The target was a SnoaL-like domain-containing protein: MAEHNKIILEKANAAVTAGDYEAFLSFCTENTRWVFVGDRILQGKDAVREYMSVTYLEPPKFRVEHFIAEGDFVTAIGSISMKDADGEMKAYAYCDVWRFQEGKMAELKAFVIEVDAMS

The starting nanobody, numbered sequentially along its chain, was: QWQLVESGGGLVQAGGSLRLSCTASGFTFSKYLMAWYRQTAGNEREWVAFIRNDGKILYAKSVKGRFTISRDNAKNTVYLQMNSLKPEDTAVYYCATRKPGSIIPSKIHWGQGTPVTVSS

Computed backbone of the complex, before any changes:
């Protein structure tokens, strides 16, 4: 199990939860590439910074159900909740496949689905 | 009907200034993020600046310190004050809007664009 990369991802997620998005970006490579499957690609830290600033009106709350680590990859499966522009809490299920390069987050392939918060 | 109408573009000499305006209708302006993008021929649109509905502002590195974005919710208008203009700022400038606060990226609504030419 690639314990080092998993620990780095946990630290990076903690930075997002704390609202310290520059600290999160410090764990990424300069040319980090994020693929939202079925949607769009974010290339480089500036694109990611813009995305996080548009998306997170306040720091999101993560709940990680599983980490699966092998080689340079760490997959995180779980849920995210956050407030939308109307003040309503929204819930999402996600599967994030991270590829690490020399201890930095180089690529993300994200599968994200909005779910009912109360069912 | 969503409408975004840009104005204020034109020809200016390097070192000069321009102020762009974008007037919006067909949605609740105060709930939406407003942004400026620009595009040169043969390239994809490049983000320039945004101002969120809660007042948070972010600038692209290439314009930070020279450009200022602001909004007037009473007039449904967003502004881009462009100072110390350089020839590389030459582009068609687009007003854009989207709803913030969604992990799945929200649809972007675009204006028609206003051309800006900065001569050396």
């Amino acid at each position: 199990m690639a314990e080092h990369n998993k620990i780095i991802l946990e630290k990076a997620n903690a930075a997002v939860t704390a609202g310290d998005y520059e600290a999160f970006l410090s764990f990424c490579t300069e040319n980090t590439r994020w693929v939202f499957v079925g949607d769009r690609i974010l290339q480089g830290k500036d694109a990611v910074r813009e995305y996080m600033s548009v998306t997170y009106l306040e720091p999101p709350k993560f709940r990680v159900e599983h980490f699966i680590a092998e080689g340079d990859f760490v997959t995180a499966i779980g849920s995210i909740s956050m407030k939308d522009a109307d003040g309503e809490m929204k819930a999402y299920a996600y599967c994030d496949v991270w590829r690490f390069q020399e201890g930095k987050m180089a690529e993300l392939k994200a599968f994200v689905i909005e779910v009912d918060a109360m069912s | 009907q969503w409408q975004l109408v840009e104005s204020g573009g034109g020809l200016v000499q390097a070192g000069g200034s321009l102020r762009l305006s974008c007037t919006a209708s067909g949605f609740t302006f105060s709930k939406y993020l407003m942004a400026w993008y620009r595009q040169t021929a043969g390239n994809e649109r490049e983000w320039v600046a945004f101002i969120r509905n809660d007042g948070k502002i972010l600038y692209a590195k290439s314009v930070k310190g020279r450009f200022t974005i602001s909004r007037d919710n009473a007039k449904n208008t967003v502004y881009l004050q462009m100072n110390s203009l350089k020839p590389e700022d030459t582009a068609v400038y687009y007003c854009a809007t989207r709803k913030p606060g969604s992990i799945i990226p929200s649809k972007i609504h675009w204006g028609q664009g206003t051309p800006v030419t900065v001569s050396s």

All structures and changes in binding described here were computed, not measured.

The first candidate, R98D, replaced a CDR3 arginine that formed a salt bridge with target E50, lay against V54 and sat near the like-charged R40. It was predicted to bind worse and was dropped. No reliable pose emerged, but an aspartate may have been repelled by E50.

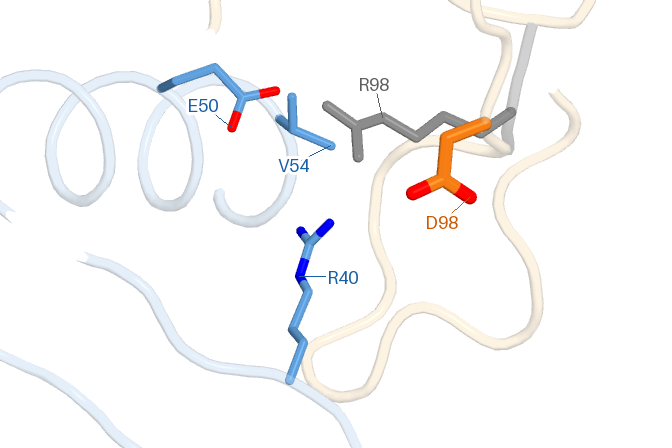
R98D beside target R40, E50 and V54, with the old side chain gray, the new one orange and target residues blue. In every panel, a dashed line is a polar contact in that particular model; the description keeps to bonds found in a majority of the models.

G101D changed a CDR3 glycine whose backbone hydrogen-bonded to that of target V54. Predicted affinity decreased, so glycine stayed. The complex could not be modelled with confidence; a charged side chain was perhaps hard to accommodate so near the target.

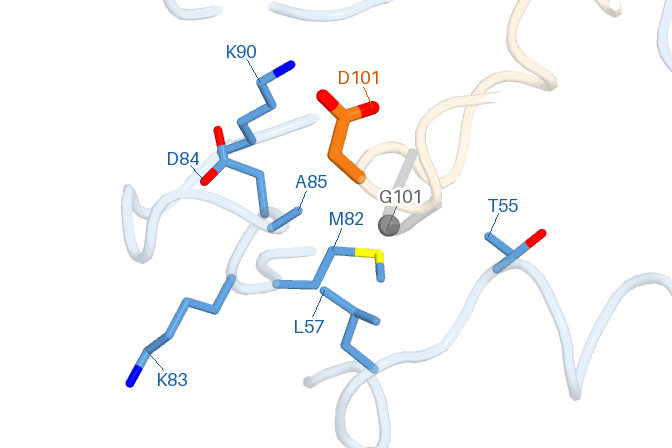
G101D among target residues including T55, L57, M82 and D84.

In CDR2, L58K replaced a leucine resting against target R49. It was predicted to be tolerated, without gain, and was not kept. The lysine only grazed target S53, and small contact gains and losses elsewhere may have cancelled out.

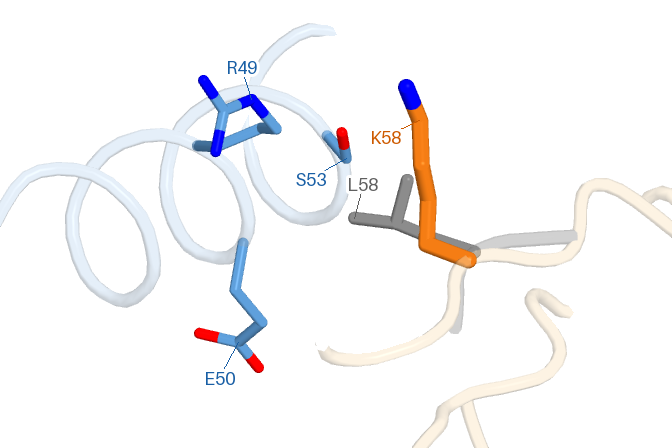
L58K with target R49, E50 and S53.

R98T+S102T changed the arginine paired with target E50 and a CDR3 serine that brushed T55, M82 and Y92. Predicted binding was about the same, and the starting design stood. Both threonines made only light contact. The salt bridge disappeared, but binder Y37 gained a hydrogen bond to E50, possibly compensating.

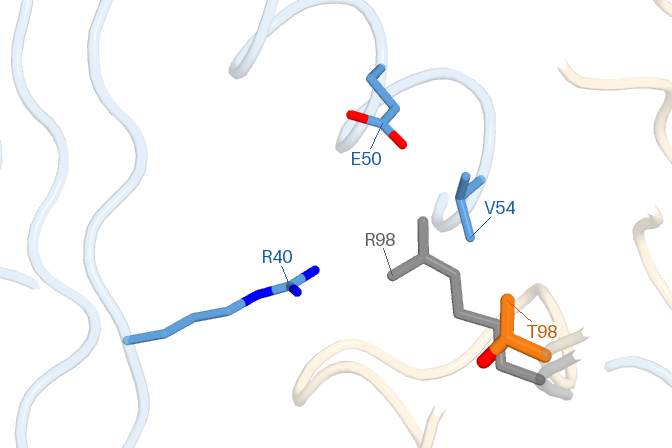
R98T with target R40, E50 and V54.

P105R replaced a CDR3 proline lying against target D39 and R40. This candidate was predicted to bind better and became the best design so far. The arginine kept the R40 contact and added a backbone hydrogen bond to D39, while the backbone of binder I103 bonded to R40. Proline restricts the backbone and lacks an amide hydrogen, so removing it may have mattered more than adding charge.

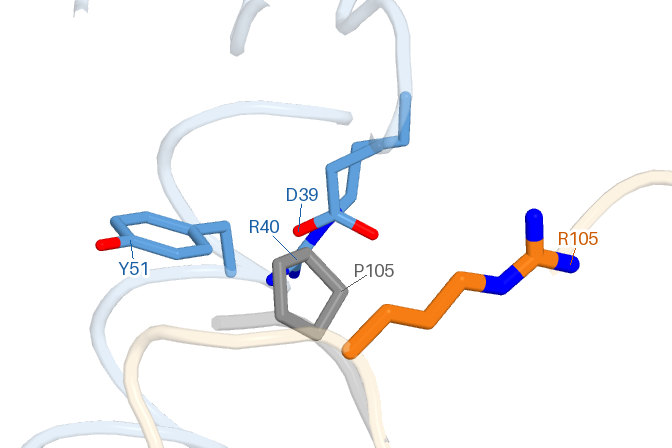
P105R with target D39, R40 and Y51.

On that background, K56T altered a CDR2 lysine that just reached target S53. The calculation disfavored it, and it was discarded. No dependable pose was obtained, and the lysine's faint contact did not explain the loss.

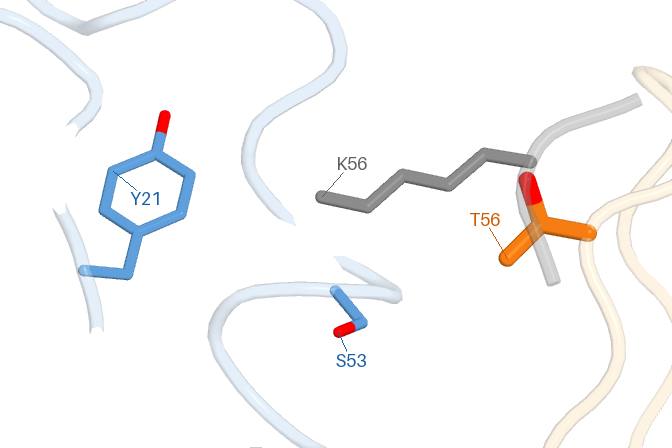
K56T with target Y21 and S53.

L58R+P100A changed the leucine then touching target R49 and E50, and a CDR3 proline nestled against V54, L57 and A85. The pair was predicted to bind far worse and was rejected. Repulsion between the new arginine and target R49 was conceivable, but lysine had been tolerated there, the pose was uncertain, and neither mutation was tested alone.

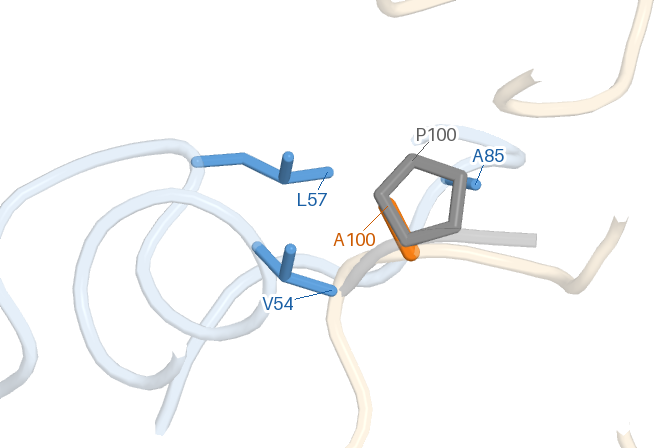
P100A with target V54, L57 and A85.

F50L+P100A combined the same proline mutation with a change to the CDR2 phenylalanine that covered target E50, S53 and V54. Predicted affinity increased, and both mutations joined P105R. The leucine retained contact with E50 and S53, while the alanine only skimmed the proline's former partners. In the binder's framework, Y37 now touched and hydrogen-bonded to target E50, and W47 reached target D46. Smaller side chains may have let the framework settle closer, though neither mutation could be credited alone. The result also cast suspicion on L58R in the previous candidate.

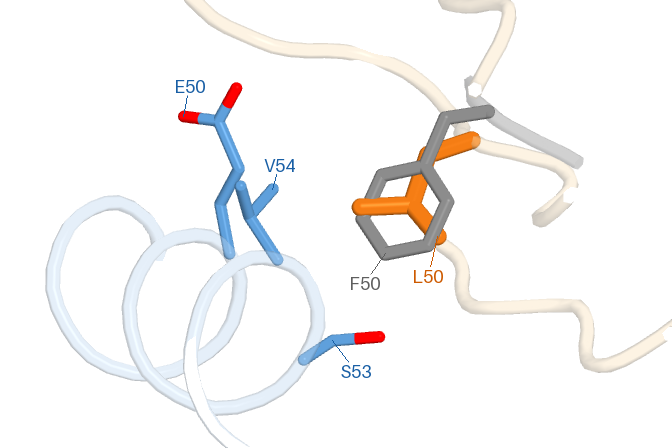
F50L with target E50, S53 and V54.

R52M replaced a CDR2 arginine that hydrogen-bonded to the backbone of target S53, Y56 and L57 and leaned on L57. It was predicted to be severely damaging, so arginine stayed. Methionine made only glancing contact with target V54 and L57. Its side chain cannot donate hydrogen bonds to backbone carbonyls, which probably accounted for the loss.

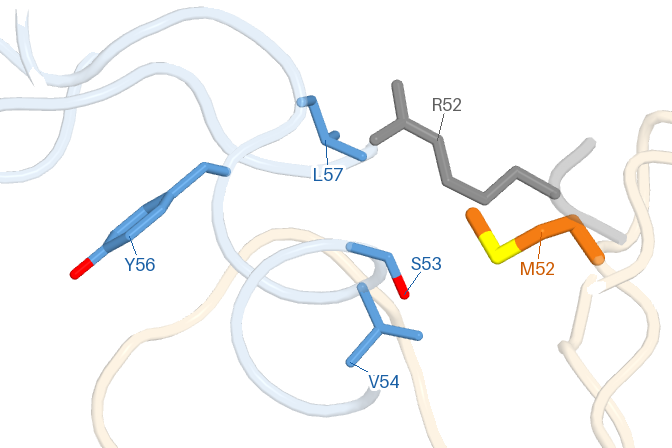
R52M with target S53, V54, Y56 and L57.

L58Y exchanged the CDR2 leucine beside target R49 for tyrosine. Predicted affinity increased greatly, making this the best design so far. The tyrosine lay against target S53, while binder L50 and I104 lost their close contacts with target E50 and Y92, respectively. A broad ring may have suited this helix surface better than leucine or a flexible, charged chain, although the contacts did not explain so large a gain.

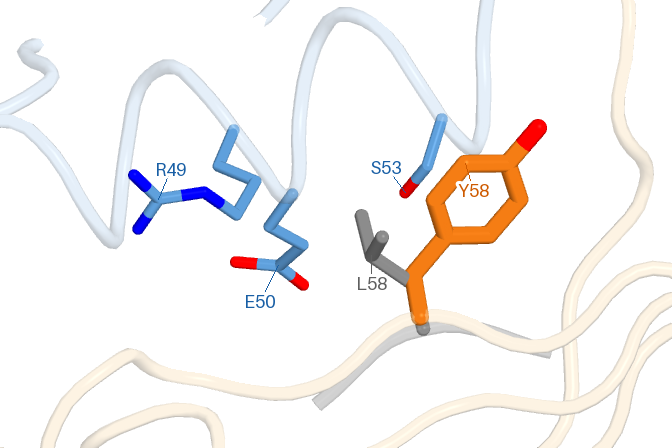
L58Y with target R49, E50 and S53.

I104L altered a CDR3 isoleucine in loose contact with target D39, R40, Y92 and V112. The calculation showed no clear preference, and isoleucine remained. Leucine fitted against V112, the backbone of binder S102 bonded to target T55, and binder I103 reached target F36. Extra contacts thus did not guarantee better predicted binding.

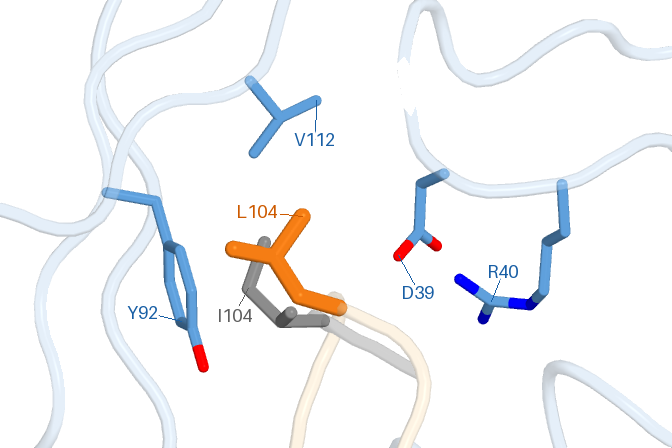
I104L with target D39, R40, Y92 and V112.

R98K replaced an arginine whose only close partner by then was target V54. It was predicted to be tolerated but was not carried forward. Lysine kept that contact and formed a salt bridge with target E50. Together with the threonine and aspartate results, this suggested that positive charge was optional here and negative charge unwelcome.

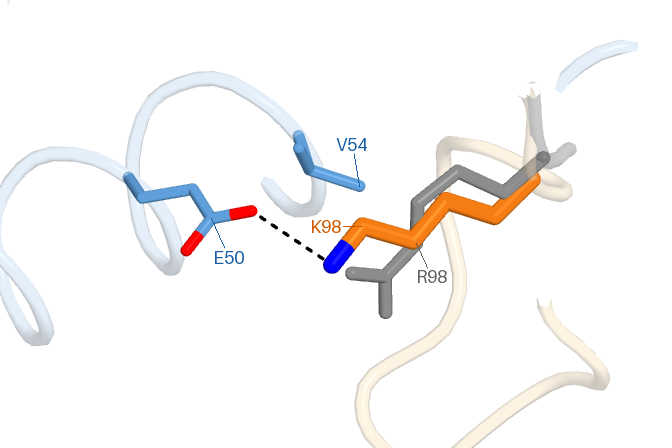
R98K with target E50 and V54.

K99E reversed the charge of a CDR3 lysine that touched target A85 and formed a salt bridge with D86. Predicted affinity hardly changed, and lysine was retained. Glutamate lost both contacts and merely brushed target V54, while binder A100 settled against V54. The bridge may have been worth little, as is common for charges exposed to water.

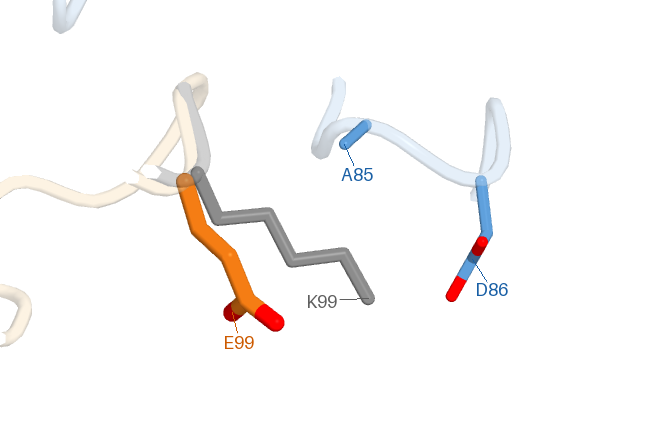
K99E with target A85 and D86.

G101W put tryptophan in place of the glycine bonded to the backbone of target V54. The calculation strongly disfavored it, and it was set aside. There was no trustworthy pose to inspect, but the large ring probably could not fit where the two backbones met.

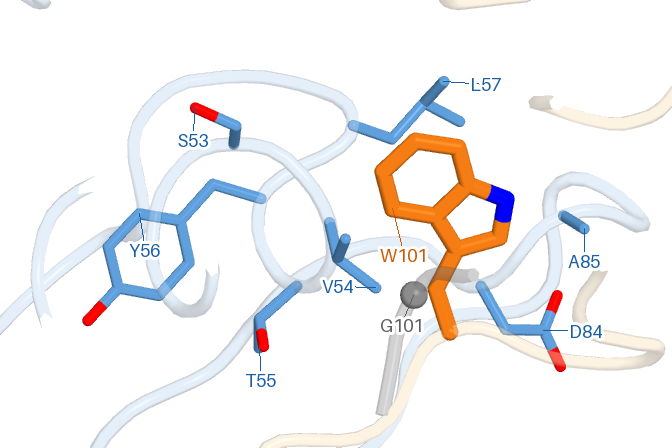
G101W among target residues including V54, T55, L57 and A85.

R52W+K99Y changed both the arginine that bonded to the backbone of target S53, Y56 and L57 and the lysine contacting A85 and D86. This candidate was predicted to bind much worse and was dropped. Its pose was unresolved. The earlier single mutations pointed to the loss of binder R52 as the likelier cause, without clearing K99Y.

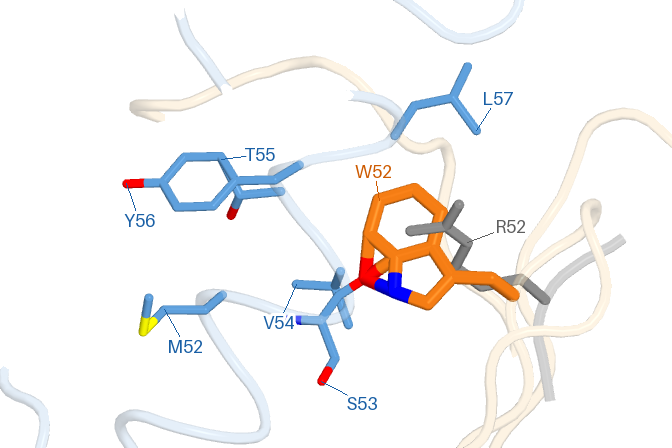
R52W with the target stretch from M52 to L57.

Y58L+I104P replaced the tyrosine lying on target S53 and the isoleucine loosely touching D39, R40, Y92 and V112. Predicted affinity decreased, and neither mutation was kept. The leucine returned to target R49, the proline met Y92, and binder L50 regained target E50. Undoing the favorable tyrosine plausibly explained the decline, leaving the proline's own effect unknown.

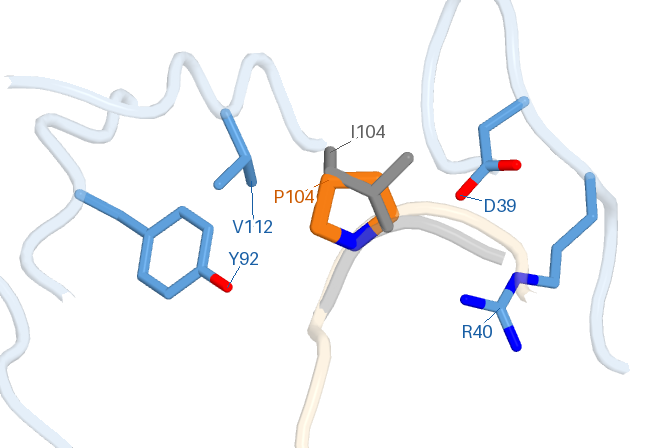
I104P with target D39, R40, Y92 and V112.

G101V placed a branched side chain on the glycine bonded to target V54. Predicted binding was roughly unchanged, so glycine stayed. The pose, however, shifted: valine had no stable target contact, binder R105 let go of target D39 and R40, and binder K61 formed a salt bridge with target E30. The tolerance probably reflected this rearrangement rather than spare room at the original site.

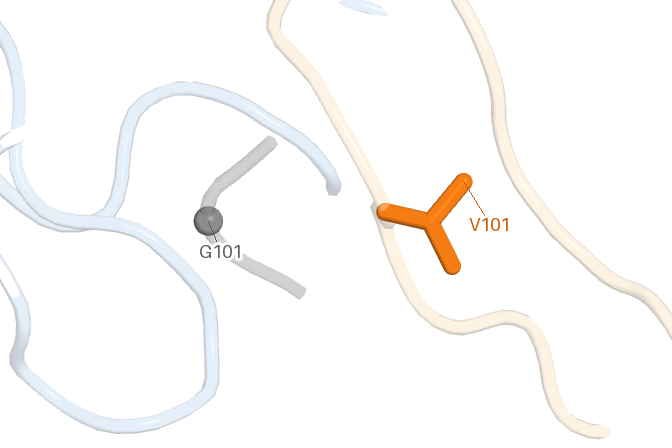
G101V with the old binder laid onto the new pose and no target residue near enough to draw.

The best design overall carried F50L+L58Y+P100A+P105R and was predicted, with a confidently modelled interface, to bind far better than the start: QWQLVESGGGLVQAGGSLRLSCTASGFTFSKYLMAWYRQTAGNEREWVALIRNDGKIYYAKSVKGRFTISRDNAKNTVYLQMNSLKPEDTAVYYCATRKAGSIIRSKIHWGQGTPVTVSS

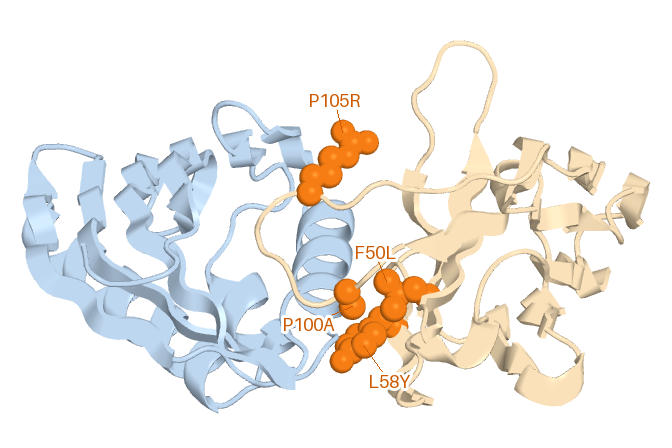
The final complex, with the target pale blue, the binder pale orange and the mutated side chains as orange spheres.

Taken together, the predictions favored a binder that covered the target's helical surface from D46 to V54 and hydrogen-bonded to the backbone around its end. In CDR2, that meant arginine at 52 to donate those bonds and tyrosine at 58 against target S53. Leucine at binder position 50 and alanine at 100 were favored as a pair, with framework Y37 and W47 meeting target E50 and D46.

In CDR3, the favored arrangement had glycine at 101 beside target V54 and arginine rather than proline at 105, its backbone bonded to target D39. The hydrophobic binder I103 sat against target I80, M82, Y92 and V112, though no mutation tested its importance. Binder positions 98, 99 and 104 allowed some variation without predicted gain. The calculations argued against replacing binder R52 or Y58, and against aspartate at 98, aspartate or tryptophan at 101, threonine at 56 and, less certainly, arginine at 58.